Researcher: The target is the ribonuclease VapC from the Terrabacteria group: MKFLDANVFLRYLTRDDPVKAEACFALLQDVKRGLEQVTTCEVILHEVLYVLTSRAQYGLSHAEAVGRLRPLLTLRGLKLPRKRVYLRALDLYASSPFLDFGDALAVAHMENLGIQEILSYDSDFDRVESVTRSEPALRGASRPSQDAQE

The starting design is a 63-residue minibinder: MPTEEEKKEMREIVSTIKIKSDSESERDFVKFYLDNAAETNSMKEFKSYIKYLKKKFPDIELQ

How does it sit?

Modeller: Binder helix 2 lays F29, F32 and Y33 across a surface that includes target Y12, F25 and P71. The following loop and helix 3 meet target G67, R68 and R70. All structures and outcomes here are computed, not measured, and reflect how a structure predictor rates each variant's interface.

Researcher: What happens with N36T/E45Q?

Modeller: Binder N36 hydrogen-bonds to target K32, while E45 touches target G67 and forms a salt bridge with R70. The variant comes out far behind in the prediction. It has no reliable pose, and this round cannot separate the two changes.

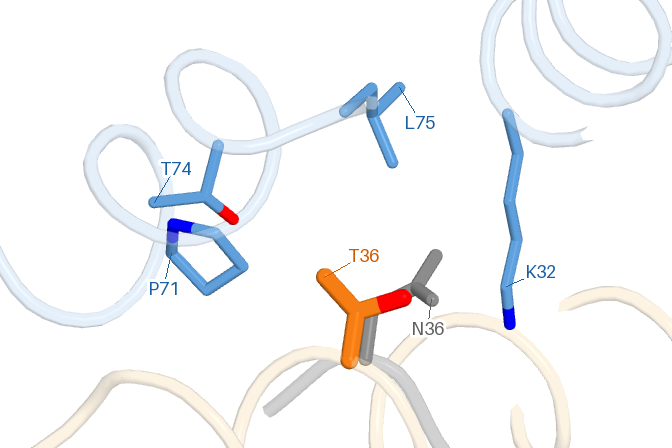
N36T near target K32, P71, T74 and L75, with the old side chain gray, the new one orange and target residues blue. In every panel, a dashed line is a polar contact in that particular model; the text follows the consensus of the predictions, so the two can differ.

Researcher: And S25V/F29L?

Modeller: Binder S25 hydrogen-bonds to target E22, and F29 rests against target Y12, R15 and F25. This is expected to be a weaker binder. Its placement is uncertain, but losing either the hydroxyl or the aromatic ring could matter.

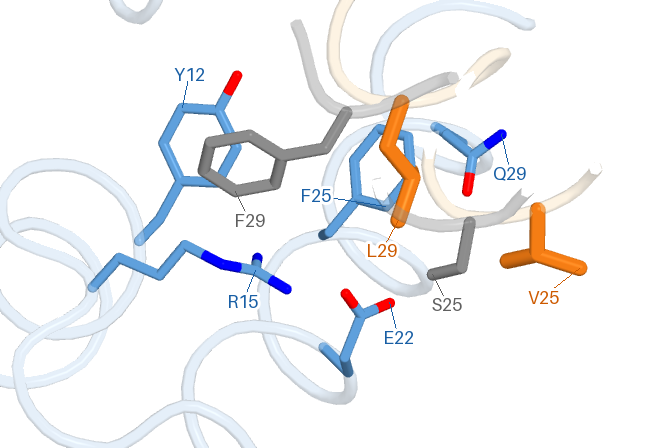
S25V/F29L laid onto the earlier pose, near target Y12, R15, E22 and F25.

Researcher: What about E45Q alone?

Modeller: It removes the charge that pairs with target R70, and comes out behind in the prediction. No dependable pose emerges, though the salt bridge is a plausible loss. The larger drop in the first round suggests that N36T added harm.

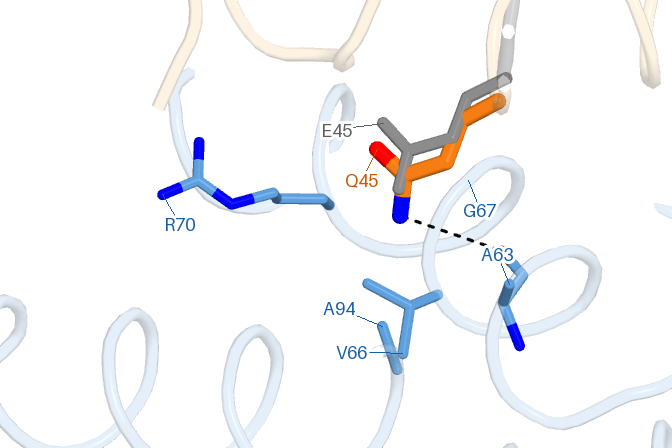
E45Q near target A63, G67 and R70.

Researcher: What does N41L do in the loop?

Modeller: Binder N41 hydrogen-bonds to the target's G67 backbone and to R70, and touches P71. The variant is expected to be a much weaker binder. Its contacts are unresolved, but leucine's side chain cannot make those bonds, which may be why.

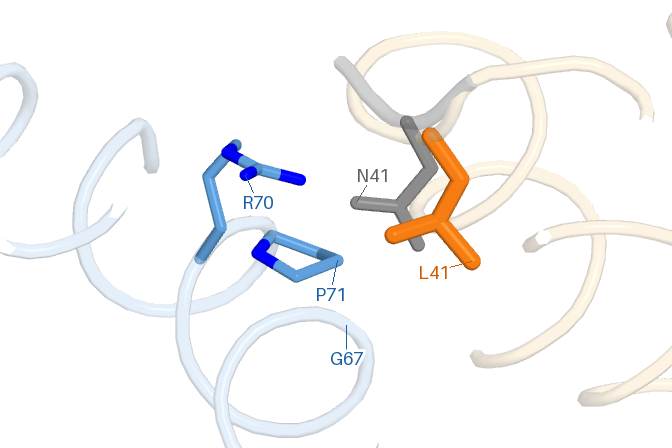
N41L laid onto the earlier pose, near target G67, R70 and P71.

Researcher: And Y33L?

Modeller: Binder Y33 lies against target Y12, L13, R68 and P71 and bonds to the backbone of G67 and R68. Leucine falls far behind in the prediction, with no settled pose. It probably lacks the ring's reach, flat face or polarity.

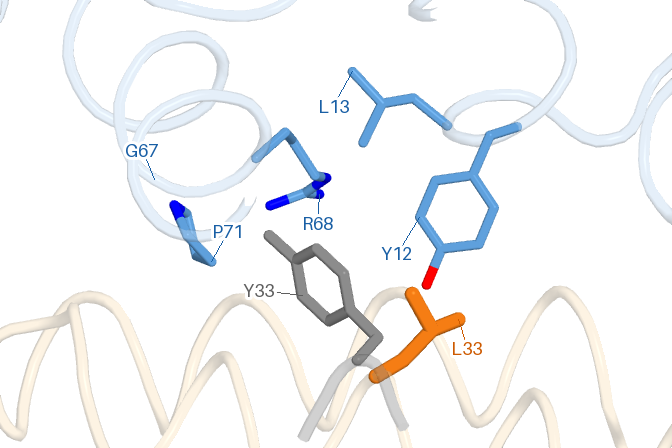
Y33L laid onto the earlier pose, near target Y12, L13, R68 and P71.

Researcher: How does Y49G fare?

Modeller: Binder Y49, in helix 3, leans on target R68. The variant is expected to be a much stronger binder and becomes the working design. G49 makes no steady contact. Binder Y52 gains a hydrogen bond to the target's L13 backbone, while Y33 loses its backbone bonds and its contact with target Y12. Removing bulk may let helix 3 settle better, though the contacts alone don't explain such a gain.

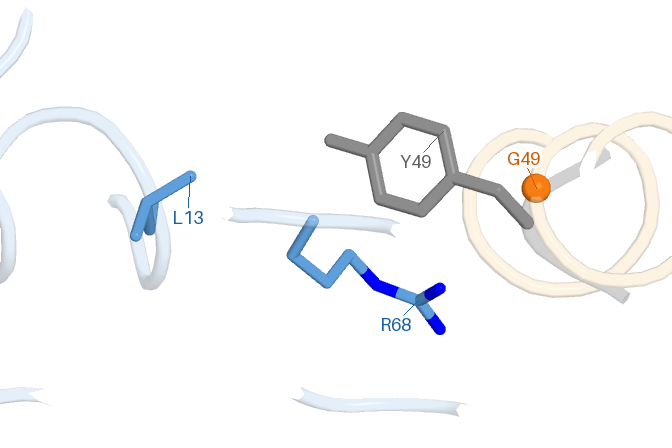
Y49G near target L13 and R68.

Researcher: With Y49G in place, what about N41S?

Modeller: Binder N41 still bonds to target G67 and R70. Serine comes out behind in the prediction. It only grazes those residues and P71, so it is probably too short to do asparagine's job.

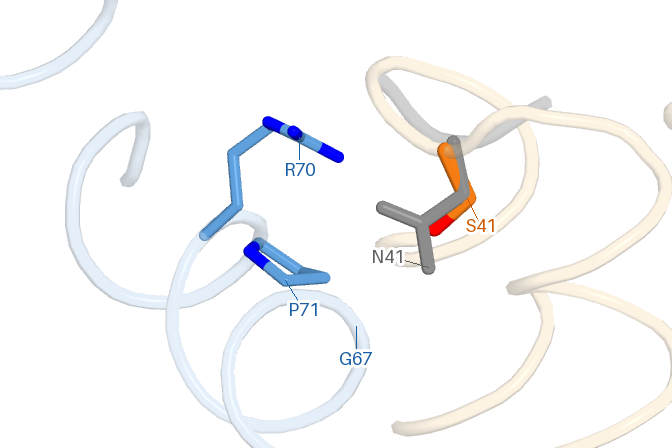
N41S near target G67, R70 and P71.

Researcher: And E45D?

Modeller: Binder E45 still pairs with target R70. This variant is expected to be a far weaker binder. D45 loses the bridge and just brushes target A63, suggesting that the charge is little use without the reach.

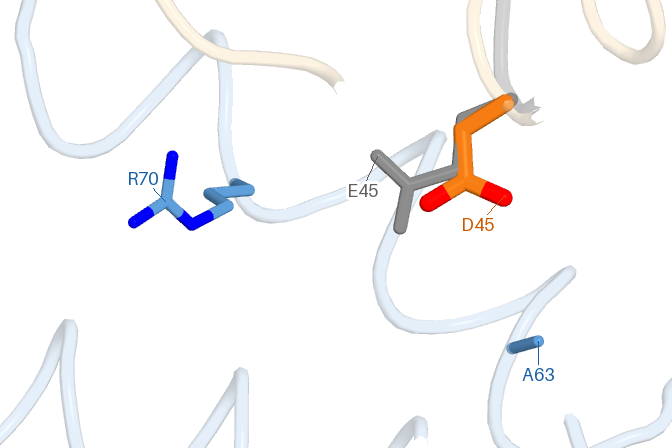
E45D near target A63 and R70.

Researcher: What comes of E45Q/K56F?

Modeller: Besides E45's bridge to target R70, this affects binder K56, which bonds to the target's T14 backbone, touches R15 and forms a salt bridge with D16. The pair comes out ahead in the prediction and joins Y49G in the working design. Q45 bonds to the target's A63 backbone and touches G67, and F56 lies against target R15. Binder S48 gains hydrogen bonds to target E64 and R68, while N41 lets go of target R70 and P71. The new ring may suit arginine's flat surface, but neither change is isolated in this background.

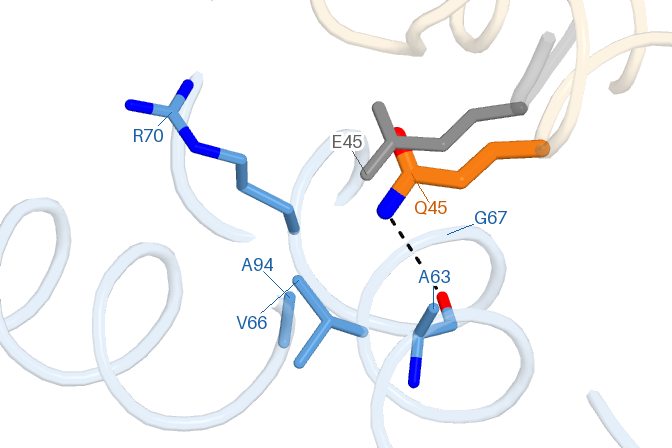
E45Q near target A63, V66, G67 and R70.

Researcher: What about F29M/D35E?

Modeller: Binder F29 sits on target Y12, R15 and F25, and D35 scarcely reaches target K32. The result is expected to be a weaker binder. M29 trades target Y12 for A21 and E22, and binder E35 and E26 form salt bridges with target K32 and R15, respectively. However, binder N41 and Q45 lose target G67, which may offset those gains.

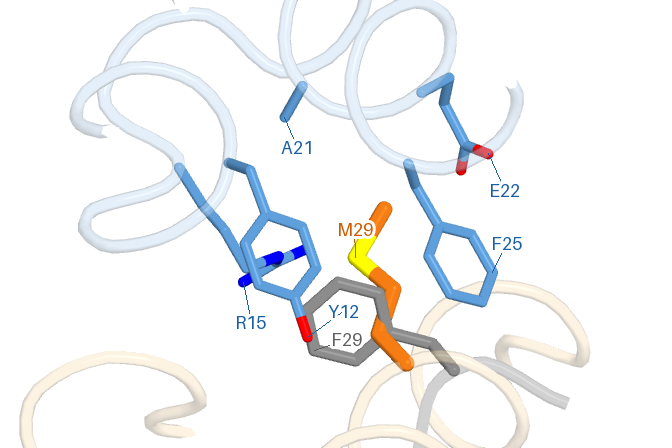
F29M near target Y12, R15, A21, E22 and F25.

Researcher: And E26V/F29M?

Modeller: Binder E26 has no steady partner, and F29 has the contacts just described. This pair comes out behind in the prediction. V26 only skims target R15, while M29 keeps the ring's partners and adds target A21 and E22. Binder N41 and Q45 again lose target G67, a possible cause.

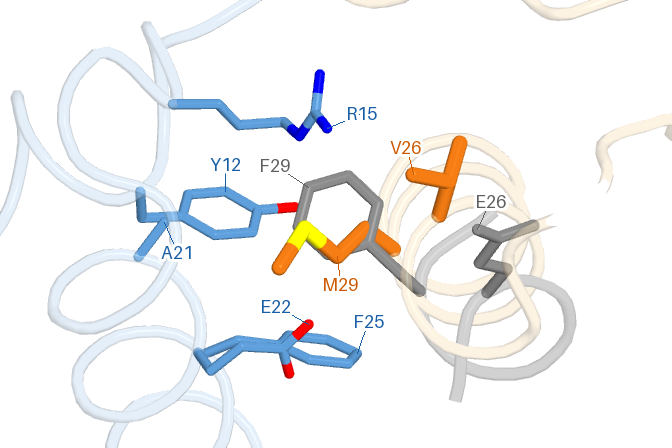
E26V/F29M near target Y12, R15, E22 and F25.

Researcher: How about F29M/Y33H?

Modeller: This replaces the same phenylalanine along with binder Y33, now resting on target R68. The prediction is about level, so the working design stays. M29 touches the same residues as in the previous round, H33 keeps target R68, and binder N41 retains target G67. Histidine's polar ring seems able to stand in for tyrosine here.

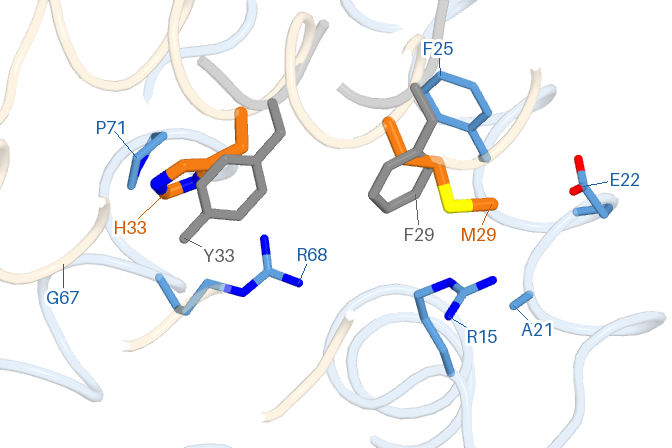
F29M/Y33H near target R15, F25, R68 and P71.

Researcher: And F29M by itself?

Modeller: Without the ring against target Y12, R15 and F25, the design is expected to be a weaker binder. M29 gains target A21 and E22 but loses Y12, and binder N41 and Q45 leave target G67. A rigid ring probably seats the helix better than a flexible chain. The comparison also suggests that Y33H compensated for methionine.

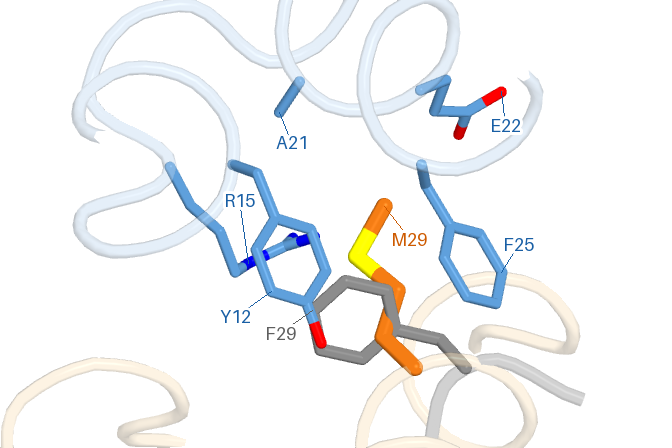
F29M beside target Y12, R15, A21, E22 and F25.

Researcher: What does N36I do?

Modeller: Binder N36 both touches and hydrogen-bonds to target K32. Isoleucine lands far behind in the prediction. It contacts target K32, P71 and L75, but the added nonpolar contact apparently cannot replace the amide's bond.

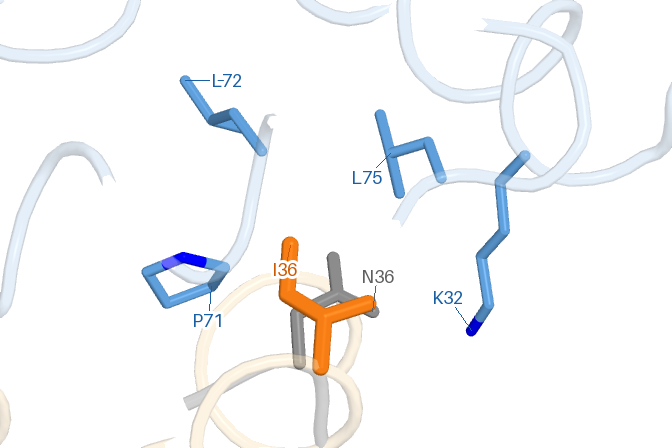
N36I near target K32, P71 and L75.

Researcher: And Y52A?

Modeller: Binder Y52 bonds to the backbone of target L13 and T14 and lies against L13 and R68. Alanine comes out ahead in the prediction and is carried forward. A52 nestles against target L60, E64 and R68. Binder S25 gains a bond to target R15, and F29 adds target A21 and E22, although N41 and Q45 lose their packing against target G67. That packing is therefore dispensable here, perhaps because a smaller side chain lets helix 3 sit closer.

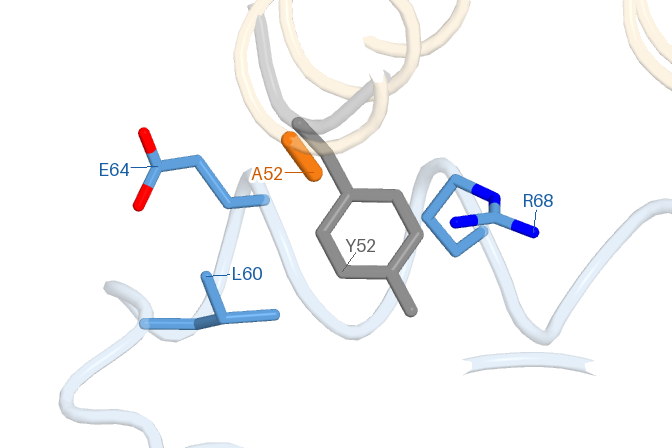
Y52A near target L60, E64 and R68, with the old binder laid onto the new pose.

Researcher: What happens with S25H/G49Y?

Modeller: Binder S25 bonds to target R15 and E22, while G49 lies at the edge of contact with target E64, G67 and R68. The variant is expected to be a much weaker binder, and cannot be placed reliably. Tyrosine may crowd helix 3, or histidine may disrupt serine's bonds.

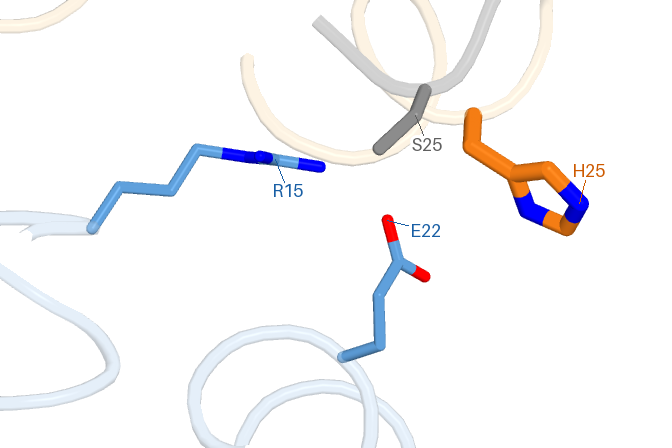
S25H near target R15 and E22.

Researcher: Which design is best overall?

Modeller: The one carrying E45Q/Y49G/Y52A/K56F: MPTEEEKKEMREIVSTIKIKSDSESERDFVKFYLDNAAETNSMKQFKSGIKALKKFFPDIELQ

It comes out far ahead of the start in the prediction, with a confidently modelled interface. In it, binder F56 lies against target T14, Y58 and L60, Q45 bonds to target D91, and K55 forms a salt bridge with target E64.

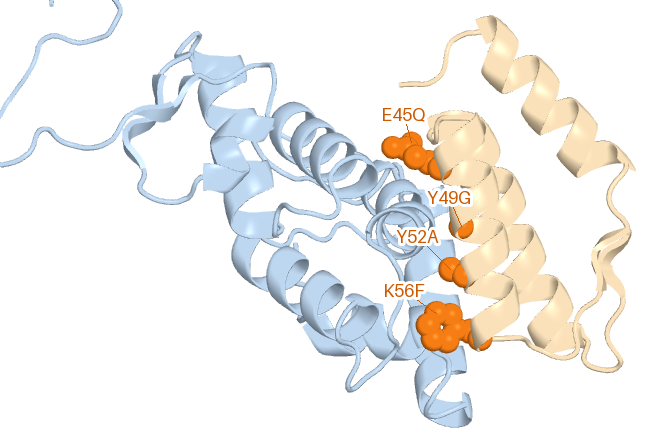
The final complex, with the target pale blue, the binder pale orange and side chains that differ from the start as orange spheres.

Researcher: So what does this target want from a binder?

Modeller: The predictions favor aromatic side chains on binder helix 2: phenylalanine at 29 against target Y12, R15 and F25, and a polar ring at 33 beside target R68. Binder F32 also packs broadly, though no round tests it. Around these they favor hydrogen-bonding groups, namely asparagine at 36 for target K32, asparagine at 41 for the target's G67 backbone, and probably serine at 25, which is never changed alone.

On helix 3 they favor small residues at 49 and 52, near target R68, with glutamine at 45 and phenylalanine at 56 supported as a pair. They disfavor nonpolar replacements for either asparagine, shorter side chains at 41 or 45, leucine at 33 and methionine alone at 29, even where a replacement adds contacts.